# Mutating an antibody Fv against LptA

The target was LptA, a lipopolysaccharide export protein from Pasteurellaceae.

Target sequence: MKLVSNKILFLATMVLASSSAFALKDDVNQPINIVSDNQSLDMEKSVVTFTDNVVITQGSIVIKANKVVITRPAEKSGKKETVEAFGTPVTFHQQLDNGKPVDGKANKVHYDLGNEFLTLTNNAELKQLDSKINGSVITYDVKKQQLKANGNGKSRVTTVLIPSQLQQAKGK

Starting design: VH: DVQLQESGPSLVKPSQTLSLTCSVTGDSVKSGLWSWIRKFPGNRLEYMGYVFGKKDTYYNPSLKSRISITRDTSKNQYYLDLNSVTTEDTATYYCANELFDYWGQGTLVTVSA VL: DIVLTQSPATLSVTPGNSVSLSCRASQSINTHLHWYQQKSHESPRLLIKYADTLESGIPSRFRGRGRGTRFRLSINSVETEDFGMYFCQQDFDDPLTFGGGTKLEIK

Predicted structure:
């Protein structure tokens, strides 16, 4: 039984100031390892649940969450897996090919493998070194390479840029 | 299979605290998001909030500081407290899991003098 | 808050005919839109998650579609058991919100 798709971890195409086409390809080819305190399978719903102290690794990608739910729809549906992660916060880390870290956090993460669309909800942050974007929701459309951040009526999107870190990346 | 069951009083007087219990079987309230939703007369649904983990909560701003959602992992239960109720808090109250694929049967709470 | 506007408020249909229910969001919620059925004296029942994914155990005559701000729930060949209330709900951003509902009733 294959419990985890090799496409789950396409999260590293995020761009605060630059992009690298190679960072995601190396990590996505590595084995996926998932460690948790408890695991369960619901065969009727085709759902695998990882509960408590969940750590997902694939190459340099590290995701930490309190609960991860992976839904594998029936083959006849034509749909692909979805991954939902819950934490306070869920954290994401990846090291890009240029050696710079990308860090993310949110209380809920949803990844739609079919549409290649990432949603970070509730206290969302994406950070590269000391440069960061915060919002109530941050989305990334992998196919369009579009990052969007939204505030809500109580909070606004904030962005911190560190010019010296941007100039160093640009000089490469 | 996951089951949720609401319990508590069906009648509460204005200015009192409405207190409800959700009992969960087939899953642990220790992990995941555990929610309260209410349905007013006239079929308007309102998301009230959740408890997650030991101390993490989210409360709908419409309820301001009147709401508290807590849990007891030894009993596998979570709770709703709504302070200073008025007749406008008359509703059917539901508990639900994080994906809203499991709901309790609902309990009607009437706020009346 | 993200407002979900459902239309029509009431939809009358003869069993055997097909219907389509509308839900419009006040801002893009991508595919974070879910559909529920609620019959009298019952709790809500999840039908469709993430715009177009049928929940296990739900008949294939139900179909969801949409992305962004415009969503539809279709019921092909309505059966007598389908009458009741239908709600859309978004979980794109907090607070989670529901539409005002569409009542599906026999014509």

The antibody lay across the target's strands and neighboring loops. Its heavy chain covered target Phe86 and Thr88, while its light chain rested on target His110, Phe117, Thr119 and Val137. Acidic side chains from both chains paired with the target's lysines. Residues are numbered sequentially along each chain, not by an antibody scheme. All structures and binding outcomes here came from computation, not experiment.

## 1. Light-chain Asn30 to Ala

Light-chain Asn30, which rested against target Phe117, became Ala. The design was about as likely to bind as the start, by the model, and was set aside. Alanine still reached the ring, suggesting that the amide had added little.

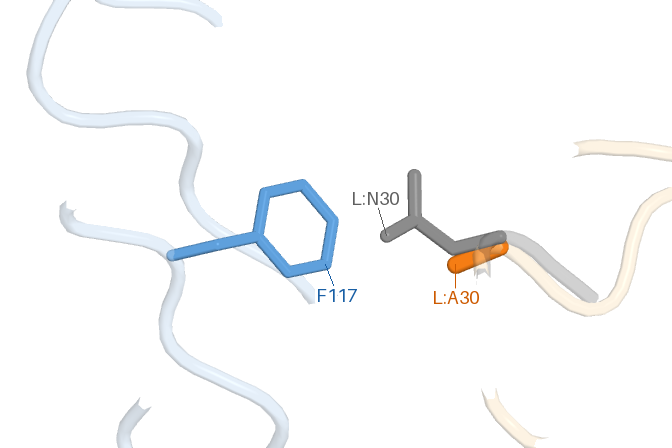
Light-chain Asn30 to Ala beside target Phe117, with the old side chain gray, the new one orange and target residues blue. In every panel, a dashed line is a polar contact in that particular model; some don't hold up in repeat predictions, and the text doesn't count them.

## 2. Heavy-chain Asp56 to Tyr, light-chain Thr31 to Asn

Heavy-chain Asp56 had hydrogen-bonded to target Thr88, and light-chain Thr31 had grazed target Asp112. Together, the mutations were predicted to stabilize the complex, making this the best design so far.

Tyr56 lay against target Thr88 and Asn107 and hydrogen-bonded to Asn107 and Asn122, although heavy-chain Tyr50 lost its own bond to Asn122. Light-chain Asn31 bonded to target Asp112. Either mutation, or both, could have supplied the gain.

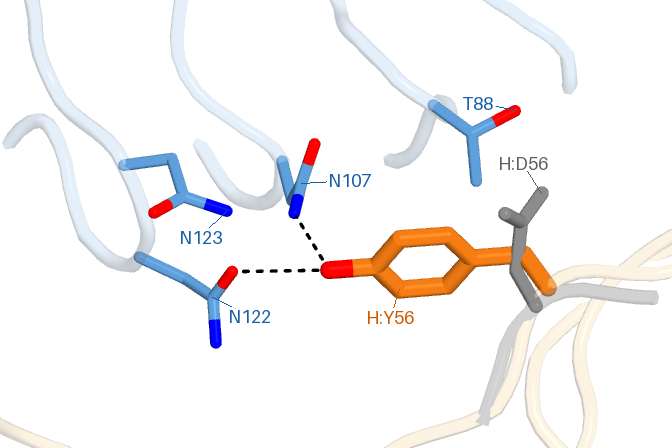
Heavy-chain Asp56 to Tyr, with target Thr88, Asn107, Asn122 and Asn123.

## 3. Light-chain Lys49 to Ser, Asp93 to Gln and Asp94 to Gln

Light-chain Lys49 had brushed target Thr71, Asp93 had hydrogen-bonded to target Ser136, and Asp94 had engaged target Lys108 and Asn122. The design was far less likely to bind, by the model, and was dropped. No reliable pose emerged. Removing two negative charges from a loop near a target lysine may have hurt, but the cause remained uncertain.

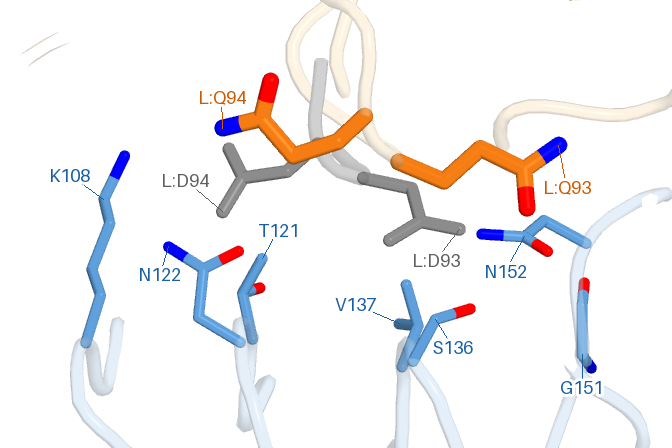
Light-chain Asp93 and Asp94 to Gln, with target Lys108, Asn122, Ser136 and Val137.

## 4. Heavy-chain Phe52 to Gln and Tyr56 to Asp, light-chain Asn30 to Glu

Heavy-chain Phe52 had covered target Asn66, Phe86, Gly87 and Thr88, and Tyr56 had bonded to target Asn107 and Asn122. Light-chain Asn30 had touched target Phe117. The combination was computed to be neutral and was not kept.

Asp56 retained only the Thr88 contact, Gln52 bonded to the target's Gly87 backbone, and Glu30 stayed on Phe117. Gains elsewhere, including a salt bridge from heavy-chain Lys30 to target Asp52, may have offset the lost aromatic packing.

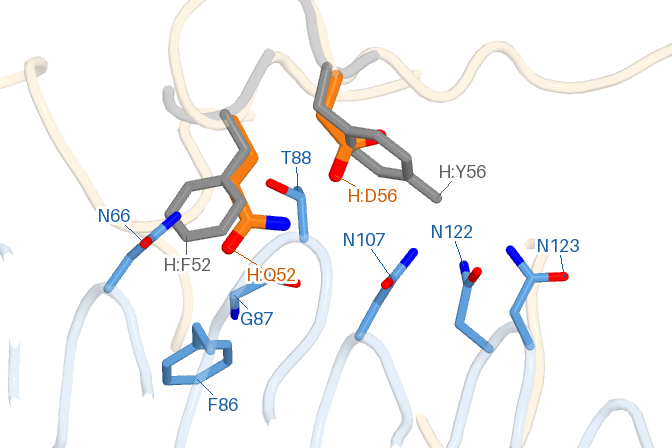
Heavy-chain Phe52 to Gln and Tyr56 to Asp, with target Phe86, Gly87, Thr88 and Asn107.

## 5. Heavy-chain Tyr58 to Ser and Glu98 to Asp, light-chain Phe92 to Trp

Heavy-chain Tyr58 had skimmed target Asn122, and Glu98 had lain against target Lys67 and Phe86. Light-chain Phe92 had covered target Thr119, Val137 and Thr139. A much weaker binder was expected, so the mutations were discarded.

Ser58 made no lasting contact, and the shorter Asp98 kept a salt bridge to Lys67 but no longer packed against it. Trp92 lost a backbone hydrogen bond to target Thr121, and light-chain Asp94 lost its bridge to target Lys108. The larger ring may have shifted that loop, though it was not tested alone.

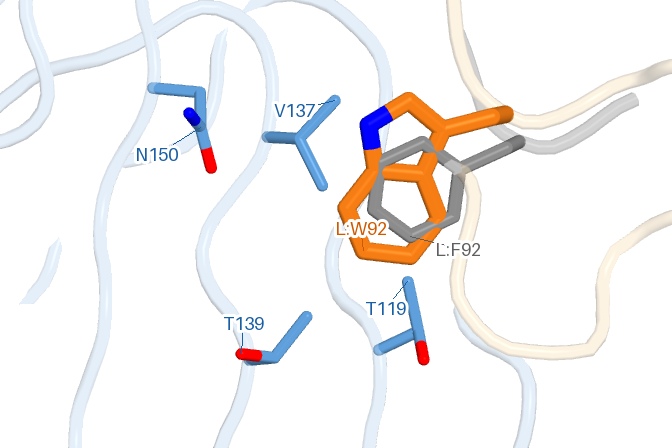
Light-chain Phe92 to Trp, with target Thr119, Val137, Thr139 and Asn150.

## 6. Heavy-chain Ser31 to Ala and Tyr56 to Arg, light-chain Asp52 to Asn

Heavy-chain Ser31 had grazed target Thr51 and Asp52, while Tyr56 had engaged target Thr88, Asn107 and Asn122. Light-chain Asp52 had just reached target Lys79. This set was computed to be unfavorable and was left behind.

Ala31 touched target Asn66 and Lys67, and Asn52 made a backbone hydrogen bond with Lys79. Arg56 kept only Thr88. Because Asp56 had lost the same contacts in a neutral design, the added positive charge or the other mutations may have mattered.

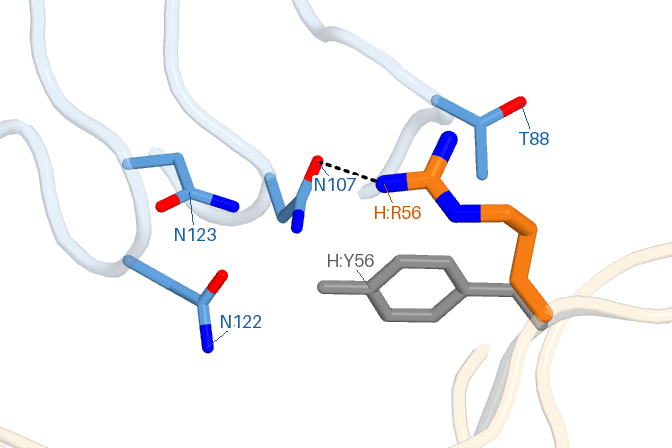
Heavy-chain Tyr56 to Arg, with target Thr88, Asn107, Asn122 and Asn123.

## 7. Light-chain Asn31 to Trp

Light-chain Asn31 had hydrogen-bonded to target Asp112. Tryptophan was predicted to destabilize the complex severely and was rejected. The model could not place the antibody with confidence. Since both threonine and asparagine had fitted, the bulky ring probably lacked room.

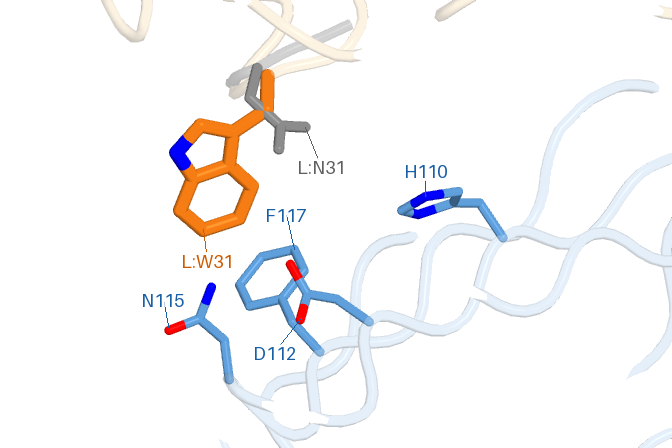
Light-chain Asn31 to Trp, with target His110, Asp112, Asn115 and Phe117.

## 8. Heavy-chain Phe52 to Met

Heavy-chain Phe52 had spanned target Asn66, Phe86, Gly87 and Thr88. With methionine, the antibody was expected to be a stronger binder, and it became the best design so far.

Met52 gave up Asn66 but kept the other contacts. Heavy-chain Tyr50 regained its bond to target Asn122, and heavy-chain Lys30 settled against target Asp52. A flexible hydrophobic side chain may have seated the loops better than a rigid ring.

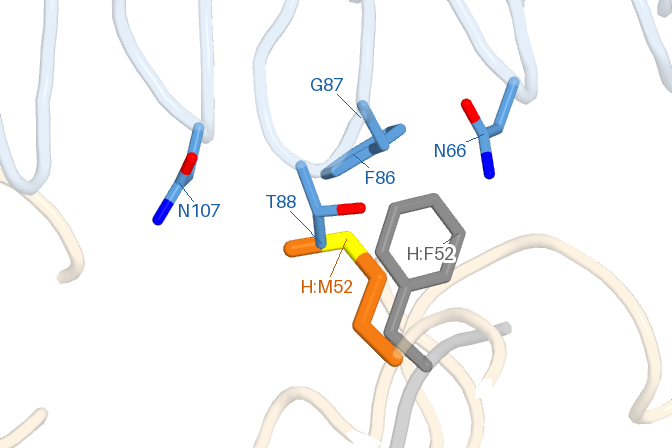
Heavy-chain Phe52 to Met, with target Asn66, Phe86, Gly87 and Thr88.

## 9. Heavy-chain Gly32 to Leu, light-chain Asp52 to Glu and Leu96 to Ile

Heavy-chain Gly32 had brushed target Lys67. Light-chain Asp52 had rested on target Lys79, and Leu96 had grazed target Lys108. The computed effect was strongly unfavorable, and the design was abandoned.

Glu52 formed a salt bridge with Lys79, while Ile96 had no stable contact. Leu32 pressed against target Asn66 and Phe86, and heavy-chain Met52 lost Phe86. Leucine may have crowded out a useful neighbor.

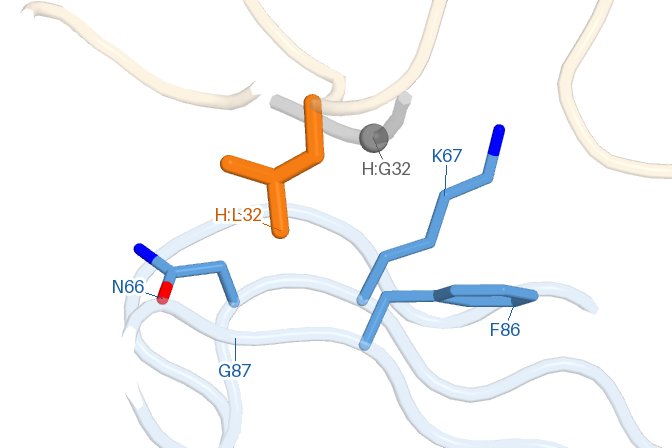
Heavy-chain Gly32 to Leu, with target Asn66, Lys67, Phe86 and Gly87.

## 10. Heavy-chain Gly32 to Glu, Tyr50 to Glu and Tyr56 to Thr

Heavy-chain Gly32 had lightly touched target Lys67. Both tyrosines had hydrogen-bonded to target Asn122, and Tyr56 also to Asn107. By the model, the design was less likely to bind, so it was not retained.

Glu32 and Glu50 paired with target Lys67 and Lys108, respectively, but heavy-chain Asp27 lost its bridge to Lys67, and Thr56 touched only Thr88. The new charge pairs apparently did not repay these losses.

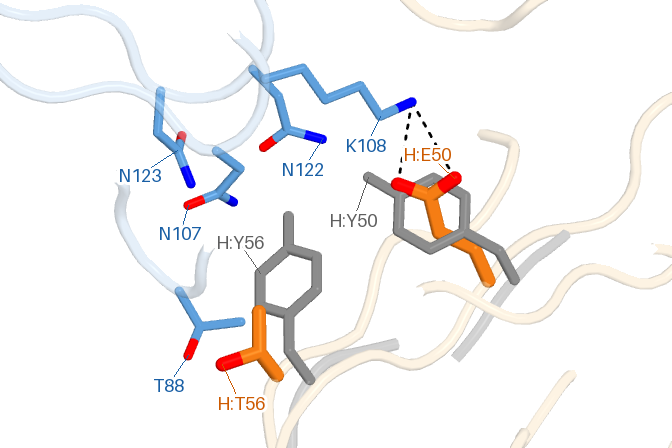
Heavy-chain Tyr56 to Thr and Tyr50 to Glu, with target Thr88, Asn107, Lys108 and Asn122.

## 11. Heavy-chain Met52 to Gln

Heavy-chain Met52 had lain over target Phe86, Gly87 and Thr88. Glutamine was expected to give a weaker binder, so methionine stayed.

Gln52 bonded to the target backbone at Gly87 and to Asn107, but it left Phe86, and heavy-chain Tyr56 lost its bond to Asn107. At similar size, hydrophobic packing seemed worth more than the new hydrogen bonds.

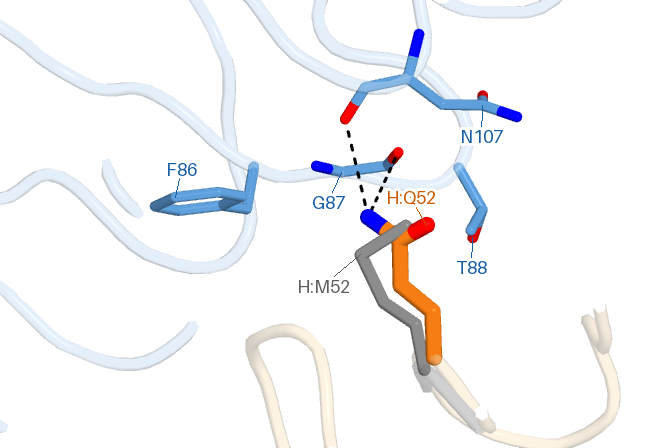
Heavy-chain Met52 to Gln, with target Phe86, Gly87, Thr88 and Asn107.

## 12. Light-chain Ser56 to Leu

Light-chain Ser56 had bonded to the backbone of target Glu44 and touched Lys45. Leucine was predicted neither to stabilize nor to destabilize the complex and was not adopted. It packed against both residues, perhaps balancing the lost hydrogen bond and a lost salt bridge from light-chain Glu55 to Lys45.

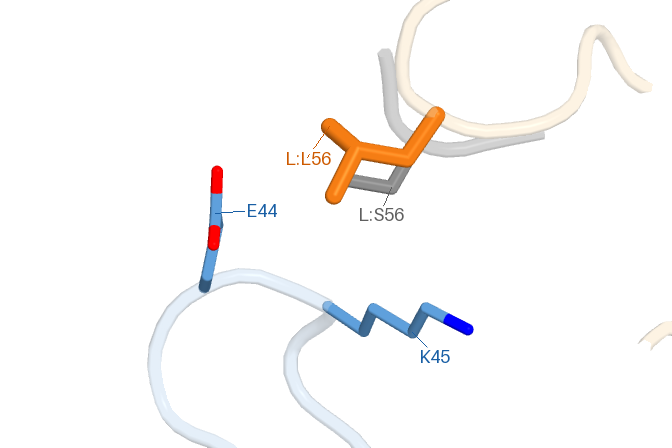
Light-chain Ser56 to Leu, with target Glu44 and Lys45.

## 13. Light-chain Ser56 to Leu and Asp94 to Tyr

Light-chain Ser56 had contacted target Glu44 and Lys45, while Asp94 had paired with target Lys108 and bonded to Asn122. The design was expected to be an equally strong binder, leaving the best design so far unchanged.

Leu56 packed as before, and Tyr94 lay on target Thr121 and Asn122. Light-chain Asp91 took over the bridge to Lys108, which may explain why Asp94 was dispensable.

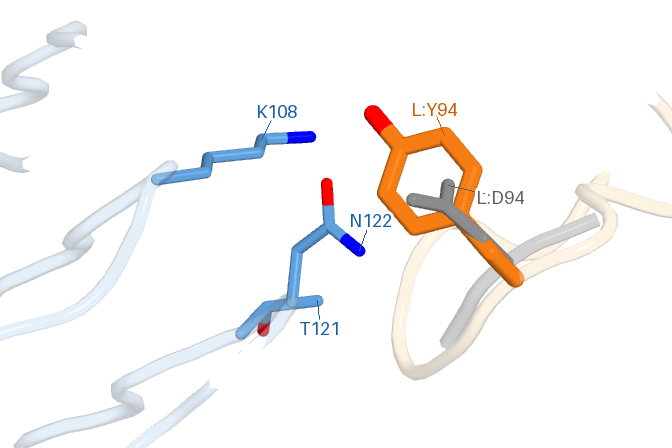
Light-chain Asp94 to Tyr, with target Lys108, Thr121 and Asn122.

## 14. Heavy-chain Tyr58 to Asp, light-chain Asn30 to Glu and Asp94 to Tyr

Heavy-chain Tyr58 had only skimmed target Asn122. Light-chain Asn30 had touched target Phe117, and Asp94 had engaged target Lys108 and Asn122. The mutations were computed to be favorable, and all were kept.

Asp58 hydrogen-bonded to Asn122 and formed a salt bridge with target Lys154. Glu30 remained on Phe117, Tyr94 packed as before and added a backbone bond with target Asn152, and light-chain Asp91 again paired with Lys108. Glu30 and Tyr94 had appeared in neutral designs, making Asp58 a plausible contributor, but no design isolated it.

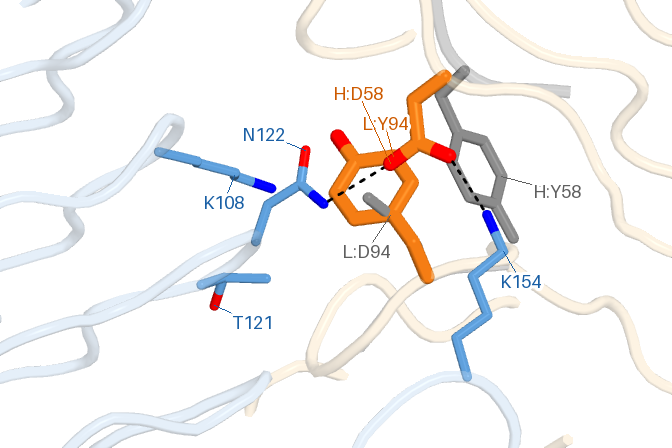
Light-chain Asp94 to Tyr and heavy-chain Tyr58 to Asp, with target Lys108, Thr121, Asn122 and Lys154.

## What the predictions favored

Design 14 was the best overall and, by the model, far more likely to bind than the start, with a confidently predicted interface. It carried heavy-chain Met52, Tyr56 and Asp58, and light-chain Glu30, Asn31 and Tyr94.

Final design: VH: DVQLQESGPSLVKPSQTLSLTCSVTGDSVKSGLWSWIRKFPGNRLEYMGYVMGKKYTDYNPSLKSRISITRDTSKNQYYLDLNSVTTEDTATYYCANELFDYWGQGTLVTVSA VL: DIVLTQSPATLSVTPGNSVSLSCRASQSIENHLHWYQQKSHESPRLLIKYADTLESGIPSRFRGRGRGTRFRLSINSVETEDFGMYFCQQDFDYPLTFGGGTKLEIK

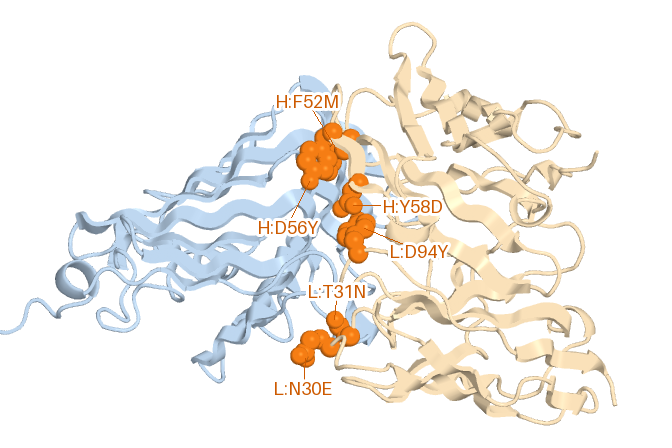
The final complex, with the target pale blue, the antibody pale orange and side chains differing from the start as orange spheres.

The predictions favored hydrophobic cover for target Phe86, supplied by heavy-chain Leu33, Leu99 and the flexible Met52, the clearest single gain. Light-chain Phe92 covered the patch around target Val137. The preferred design also offered hydrogen-bonding partners: heavy-chain Tyr50 and Tyr56 at the target's asparagine cluster, and a compact light-chain Asn31 at target Asp112.

Acidic residues suited the target's lysines, with heavy-chain Asp27 and Glu98 at Lys67, heavy-chain Asp58 at Lys154, light-chain Asp52 at Lys79 and light-chain Asp91 at Lys108. Light-chain positions 30 and 56 tolerated the changes tried.

The predictions argued against bulk at light-chain 31 and a polar replacement for heavy-chain Met52. Less certainly, since these came in combinations, they disfavored enlarging heavy-chain Gly32 or light-chain Phe92, and adding salt bridges at the expense of existing contacts.